The starting design is a 90-residue minibinder that rests two helices and their connecting loop against an MRM3-like substrate binding domain-containing protein from Streptomyces. All structures and binding effects here are computed, not measured.

Target sequence: MTPIDAIKDPRIATARSLATRAGRDAAGLCLVEGPSLIRQARAAGARLAYVLTSVDATGDDPSLHAELCDAHMPVHTVRAGLLRKITGGAKPVDWLAVAHLPAPCSTVAPAGSPTRRPR

Starting design: MSEKYKNKIIAKMFKESFGGPLGNAVMSLYFNMIMVLKKKKNPKLSDFENAYKKLYKSLKSKKAKKAVKKHFKEIMKFIKEVIKEEKEDQ

Predicted complex (target, then binder):
């Protein structure tokens, strides 16, 4: 399997756009960084869209990899260094998940807008 | 606490964890507090405070500590409002 190696790849470009609130709101997505936080997110009930792992770190957490595969979660390997460009963090980034923002209650009968203090 | 009110708090926590600035610490705060609601039938305010304190002590960045403290203060106000709302609906 060939790792993603271009910053313009749609999966990388989408993840980069999530660095800002506007990008997250526009896409309905957010980022979850690191295998521990990805586990916490899944346990808390967050919905993941796909997961990116550095090619040199994919085997470092085989139980998380197996869990994601069992859930039929897309897991894509990425060339070393590209994930750090997405997060801009000081620490190495080996795992990065793209998660869905909570949907507005579009699957239930519409209620009145819960607008209290918009800003 | 009934599931109705727990779900109201959980929805708020998800919204705040994903809608804010990118930050592992803030997301971890909310995910840990969601787990308090999922694991305890009648969570106490001290349960949320303990989750917050454990995370706060583990953080190295002053910026992360400040963000987590701000989010914790705000979500605790919301939790207290929901607790009051449940009591009044009884």
């Amino acid at each position: 399997m060939t790792p993603i190696d271009a910053i313009k790849d749609p999966r990388i470009a989408t993840a980069r756009s999530l660095a800002t609130r506007a990008g997250r709101d526009a896409a309905g997505l957010c980022l979850v960084e690191g295998p521990s936080l990805i586990r916490q997110a899944r346990a808390a009930g967050a919905r993941l869209a796909y997961v990116l792992t550095s090619v040199d770190a994919t085997g470092d957490d085989p139980s998380l990899h197996a869990e994601l595969c069992d859930a039929h979660m897309p897991v894509h390997t990425v060339r070393a260094g590209l994930l750090r460009k997405i997060t801009g963090g000081a620490k190495p980034v080996d795992w990065l998940a793209v998660a869905h923002l909570p949907a507005p209650c579009s699957t239930v009968a519409p209620a009145g807008s819960p607008t209290r203090r918009p800003r | 606490m009934s599931e109705k009110y727990k779900n109201k708090i959980i929805a708020k926590m998800f919204k705040e964890s994903f809608g804010g600035p990118l930050g592992n610490a803030v997301m971890s705060l909310y995910f840990n507090m969601i787990m308090v609601l999922k694991k305890k039938k009648n969570p106490k305010l001290s349960d949320f405070e303990n989750a917050y304190k454990k995370l706060y002590k583990s953080l190295k960045s002053k910026k992360a500590k400040k963000a987590v403290k701000k989010h914790f203060k705000e979500i605790m106000k919301f939790i207290k409002e929901v607790i009051k709302e449940e009591k009044e609906d009884q």

From the binder's first helix, Phe14 lies against target Ala44, Gly45 and Ala46, and Phe18 against target Cys30, Leu101 and Pro102. The loop reaches target Arg21, while the second helix follows the target helix running through Leu37 and Ala44. Each mutant is made from the baseline, the best binder design so far.

When phenylalanine 18 to isoleucine and phenylalanine 31 to glycine are introduced, the predicted complex is far weaker. In the baseline, Phe31 covers target Leu37, Gln40, Ala41 and Ala44, and Phe18 covers a second, largely nonpolar patch. The mutant cannot be placed reliably. Losing both rings probably removes much buried surface, though their shares cannot be separated.

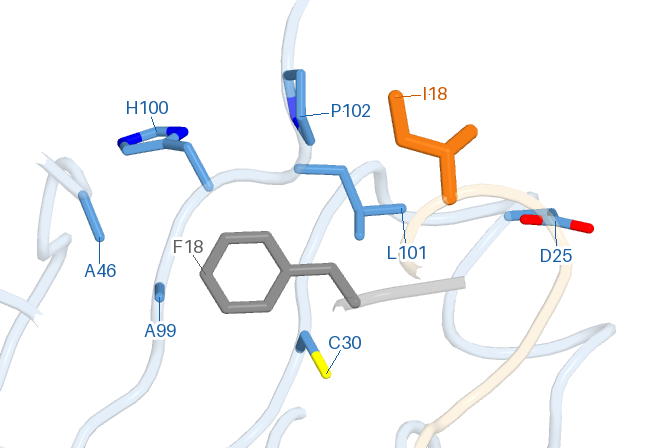
Phenylalanine 18 to isoleucine on the baseline pose, with the old side chain gray, the new one orange, and target residues including Cys30, Leu101 and Pro102 blue. The close-ups each come from a single predicted structure, whose polar contacts are dashed; only those that persist from model to model count as bonds in the text.

Carrying phenylalanine 31 to histidine, the binder is expected to attach far less firmly. No dependable pose replaces the old packing on the target helix. Histidine keeps a flat ring but is smaller and more polar, which suggests that a ring alone does not satisfy target Leu37, Ala41 and Ala44.

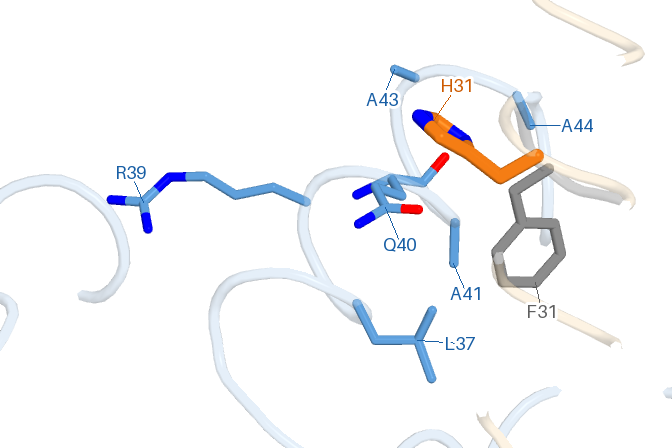
Phenylalanine 31 to histidine on the baseline pose, beside target Leu37, Gln40, Ala41 and Ala44.

The phenylalanine 31 to aspartate mutant looks, in the model, like a much worse binder than the baseline. Its position on the target is uncertain. In the old pose, a short, charged side chain would have to shed water against leucine and alanines, probably with little in return.

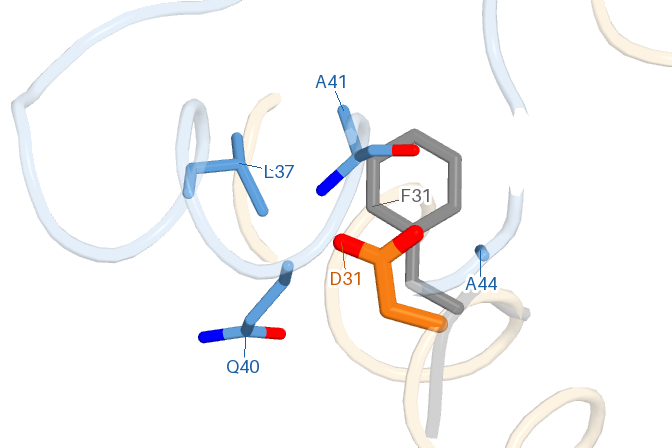
Phenylalanine 31 to aspartate on the baseline pose, with target Leu37, Gln40, Ala41 and Ala44.

Our calculations indicate that phenylalanine 18 to leucine with glycine 19 to glutamate strongly disfavors complex formation. Before the change, Phe18 meets target Cys30, Leu101 and Pro102, and the Gly19 backbone hydrogen-bonds to target Arg21. Afterward, no clear arrangement emerges. Leucine may fill the patch less well, or the loop may need glycine's backbone freedom.

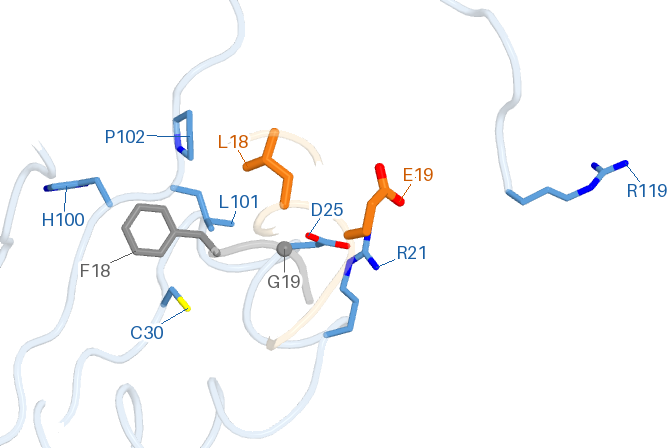
Phenylalanine 18 to leucine and glycine 19 to glutamate on the baseline pose, near target Arg21, Cys30 and Leu101.

With phenylalanine 14 to tyrosine and methionine 27 to arginine, the modelled complex is far weaker. Met27 normally sits against target Leu31, Val32 and Leu37, an unpromising place for a charge, while tyrosine adds a hydroxyl near target Ala44 to Ala46. Either could be responsible, and there is no trustworthy pose to consult.

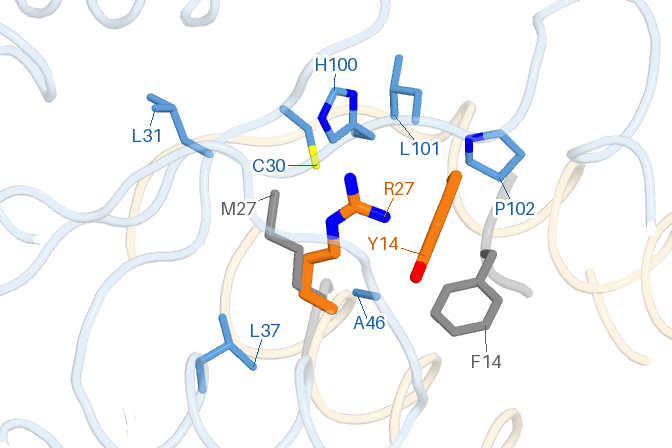
Phenylalanine 14 to tyrosine and methionine 27 to arginine, with target Leu31, Leu37, Ala46 and Pro102.

Carrying leucine 22 to methionine and lysine 38 to phenylalanine, the binder is predicted to hold on much less firmly. Leu22 only grazes target Ala19 and Arg24, and Lys38 leans on target Ala44. The mutant has no settled placement, and these modest contacts do not explain so large a loss.

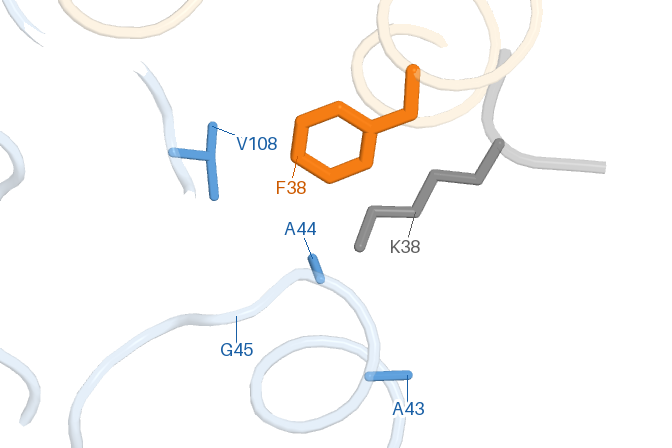
Lysine 38 to phenylalanine, near target Ala43, Ala44 and Gly45.

The mutant combining phenylalanine 14 to isoleucine and phenylalanine 18 to tyrosine is computed to be a far worse binder than the baseline. The binder shifts: Ile14 takes over target Leu101 and Pro102, and its Ala11 also meets Pro102. Tyr18 lies against target Arg21 and Arg24, hydrogen-bonding to the former. The new bond apparently cannot make up for the original aromatic packing.

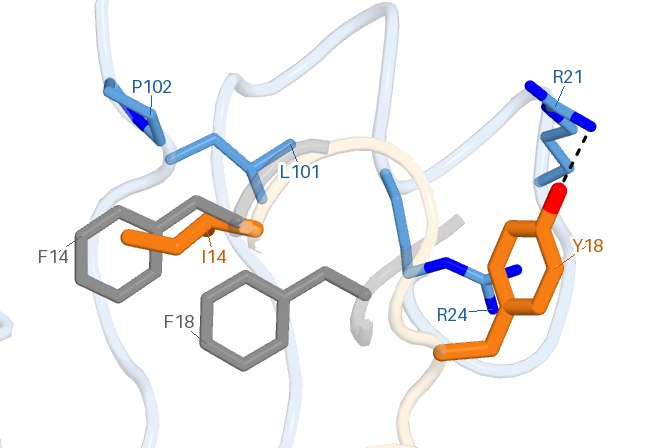
Phenylalanine 14 to isoleucine and phenylalanine 18 to tyrosine, with the old binder overlaid on the new pose, near target Arg21, Arg24, Leu101 and Pro102.

By our calculations, glycine 19 to glutamate with asparagine 32 to tyrosine heavily disfavors binding. In the baseline, Gly19 bonds to target Arg21 and Asn32 brushes target Gln40; the mutant's contacts cannot be assigned. A second loss involving Glu19 casts suspicion on it, though it has company both times.

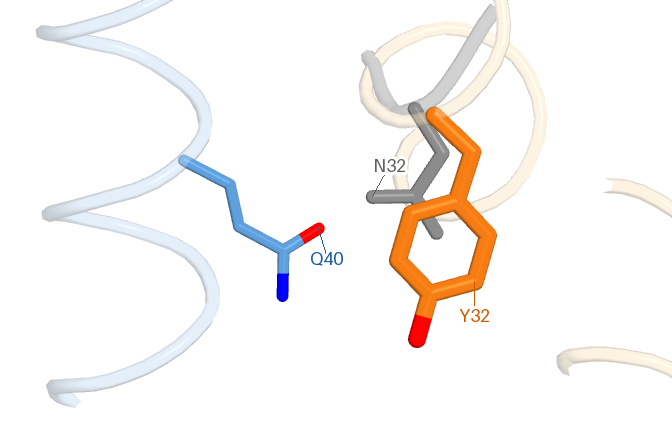
Asparagine 32 to tyrosine on the baseline pose, beside target Gln40.

When serine 17 to alanine and glycine 20 to serine are introduced, the predicted complex is far tighter. Position 17 has no lasting target contact before or after, and Ser20 skims target Arg24 where glycine skimmed both Arg21 and Arg24. Elsewhere, Phe18 gains target Val32 as Met27 loses it, and Lys38 gains a hydrogen bond to the backbone of target Ala43. Alanine may steady the first helix and serine may restrain the loop, but neither can be credited alone. Both mutations enter the baseline.

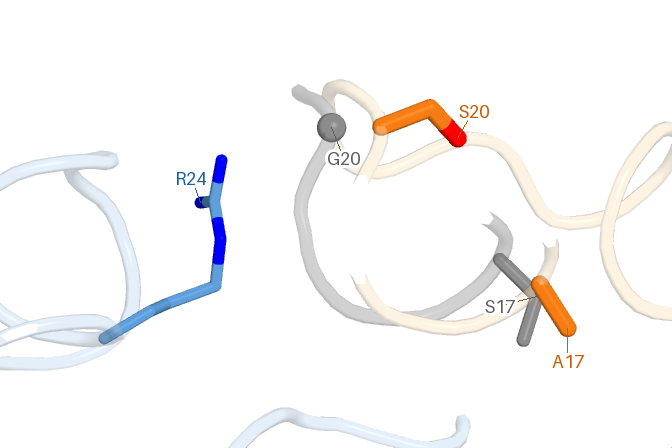
Serine 17 to alanine and glycine 20 to serine, with target Arg24.

Carrying asparagine 24 to valine and asparagine 32 to aspartate, the binder is expected to attach far less firmly than this new baseline. It adopts a different pose, in which position 24 trades target Leu37 for Asp25 and position 32 trades a light touch on target Gln40 for one on Arg24. The second helix seems to have lost its seat along the target helix.

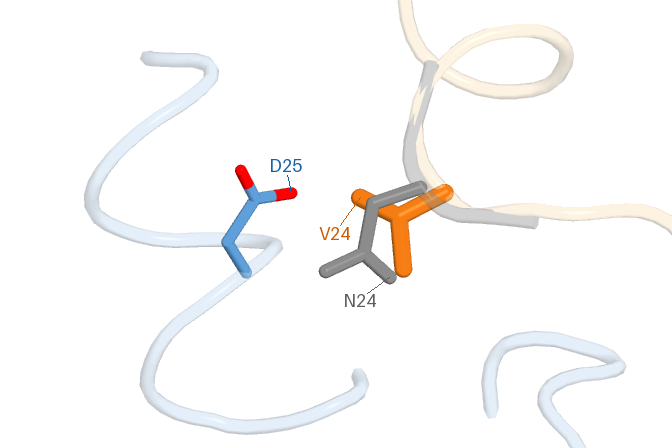
Asparagine 24 to valine near target Asp25, with the old binder overlaid on the new pose.

The mutant with phenylalanine 14 to tyrosine and methionine 35 to aspartate looks like a much poorer binder in the predictions. Baseline Phe14 spans target Ala44 to Ala46 and Pro102, while Met35 covers target Ala43 and Ala44. No convincing pose remains, plausibly because both mutations bring polar groups to side chains that cannot hydrogen-bond with them.

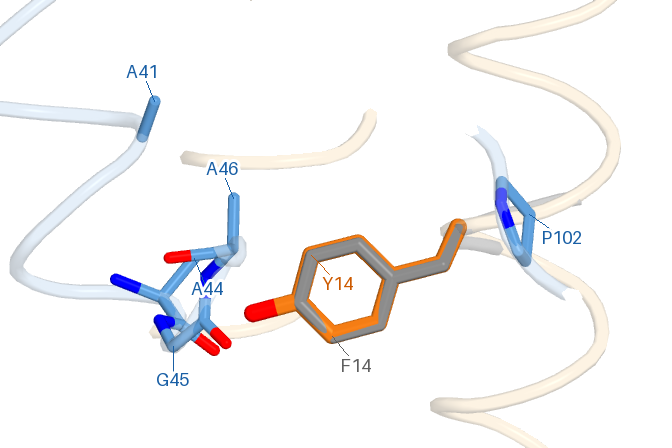
Phenylalanine 14 to tyrosine on the baseline pose, near target Ala44, Gly45, Ala46 and Pro102.

Our calculations indicate that phenylalanine 14 to tyrosine with phenylalanine 31 to methionine strongly disfavors the complex. Both original rings touch target Ala44, and the mutant's placement is unresolved. Methionine is nonpolar but flexible and may cover the target helix less well, although Tyr14 could equally account for the loss.

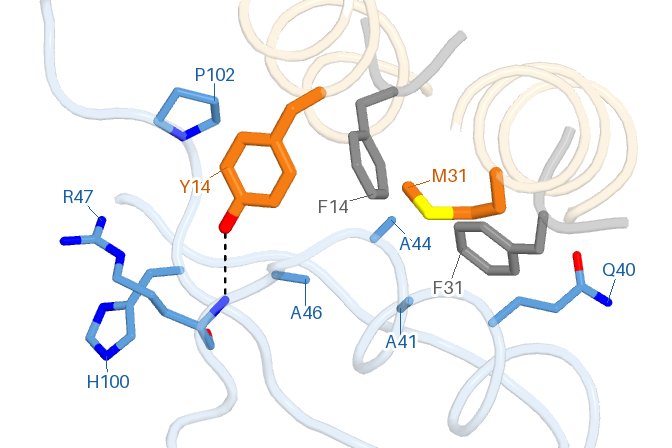
Phenylalanine 14 to tyrosine and phenylalanine 31 to methionine, with target Gln40, Ala41, Ala44 and Pro102.

Once alanine 17 to threonine and methionine 35 to aspartate are introduced, the modelled complex is far weaker. Ala17 has no regular target partner, whereas Met35 rests on target Ala43 and Ala44. The new contacts are uncertain, but branched threonine may unsettle the helix, and aspartate probably suits those alanines poorly.

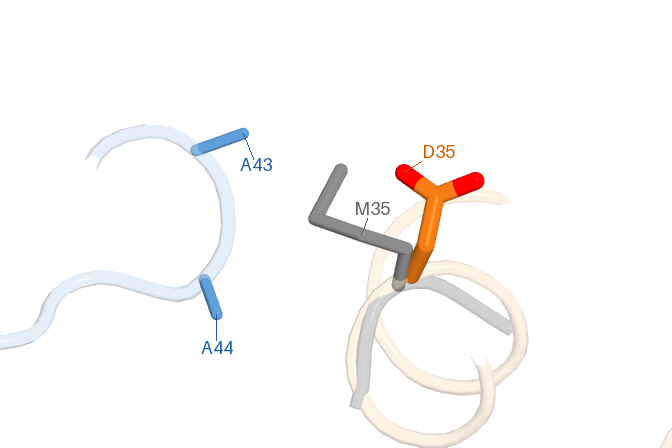
Methionine 35 to aspartate on the baseline pose, beside target Ala43 and Ala44.

Carrying glycine 23 to serine, the binder is predicted to attach more firmly. Neither residue keeps contact with the target, but the neighbors change: Ser20 now lies against target Arg21 and hydrogen-bonds to Arg24, and Leu22 reaches target Cys30. Phe18 gives up a contact with target Ala46. The gain is probably indirect, with a less flexible loop presenting its residues better. Ser23 joins the baseline.

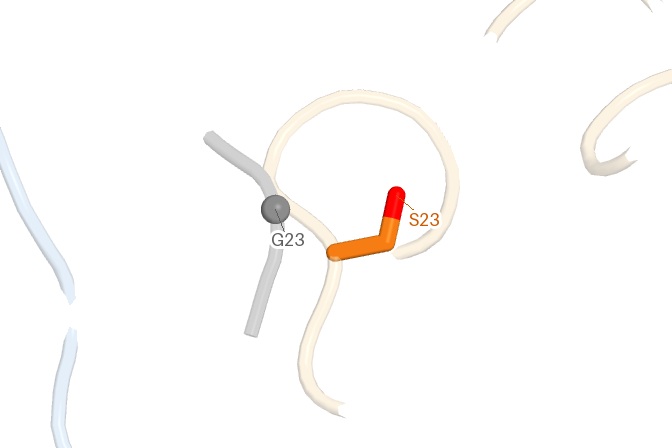
Glycine 23 to serine, with no target residue near enough to draw.

The mutant with phenylalanine 18 to arginine and asparagine 24 to serine looks, as modelled, like a far worse binder than the baseline. There, Phe18 nestles among target Cys30, Val32, Ala99 and Leu101, and Asn24 meets target Leu37. The mutant finds no reliable fit. A charge in that nonpolar patch is a likely cause, though the shorter Ser24 may contribute.

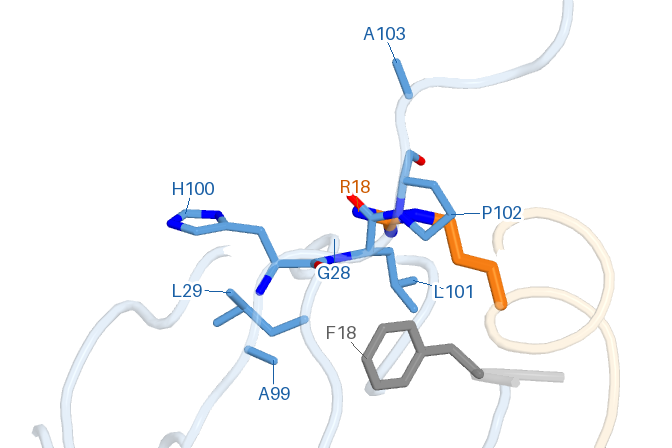
Phenylalanine 18 to arginine on the baseline pose, near target Ala99, His100, Leu101 and Pro102.

By our calculations, phenylalanine 31 to lysine strongly disfavors complex formation. The ring's packing on target Leu37, Gln40, Ala41 and Ala44 gives way to no definite pose. As with histidine and aspartate, the likely problem is polarity where a broad nonpolar face is needed.

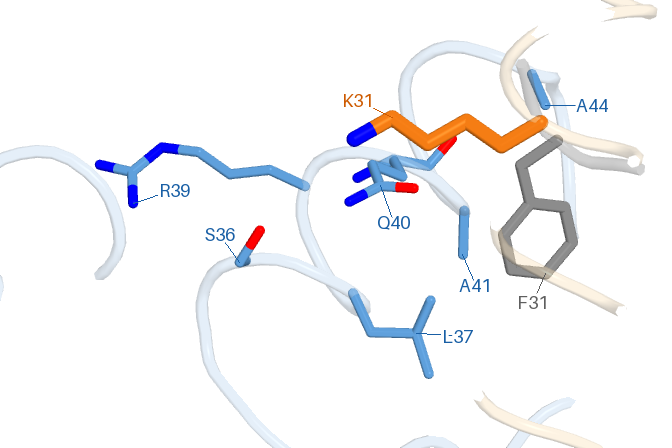
Phenylalanine 31 to lysine on the baseline pose, with target Leu37, Gln40, Ala41 and Ala44.

The best design overall carries serine 17 to alanine, glycine 20 to serine and glycine 23 to serine. It is predicted to bind far better than the start, with a confidently modelled interface.

Final design: MSEKYKNKIIAKMFKEAFGSPLSNAVMSLYFNMIMVLKKKKNPKLSDFENAYKKLYKSLKSKKAKKAVKKHFKEIMKFIKEVIKEEKEDQ

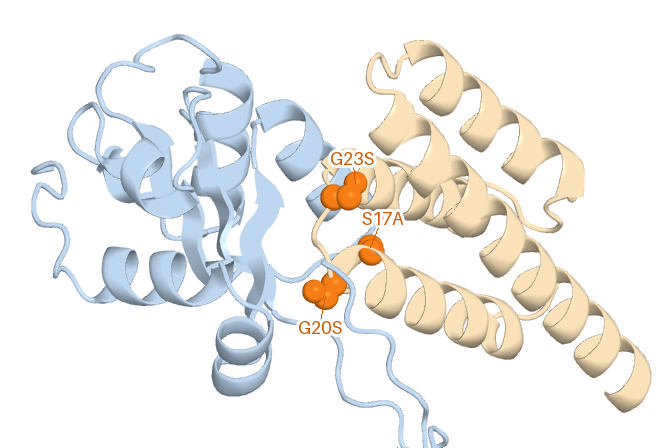
The whole final complex, with the target pale blue, the binder pale orange, and binder Ala17, Ser20 and Ser23 as orange spheres.

For this target, the predictions favor a binder that covers two largely nonpolar patches. Phe31 lies along the target helix from Leu37 to Ala44, supported by Phe14, Met27, Ile34 and Met35, while Phe18 fills the patch around target Cys30, Val32, Ala99 and Leu101. Polar residues add hydrogen bonds: Ser20 to target Arg24, Ser28 to target Gln40, and Lys38 to the backbone of target Ala43 and Ala44.

The clearest thing to avoid is a polar or charged side chain at binder position 31. Paired mutations argue, less directly, for keeping Phe14, Phe18, Gly19 and Asn24, and against charge at positions 27 and 35. The predicted gains come from small side chains in and beside the loop, alanine at 17 and serine at 20 and 23, which probably steady the binder while leaving its nonpolar face intact.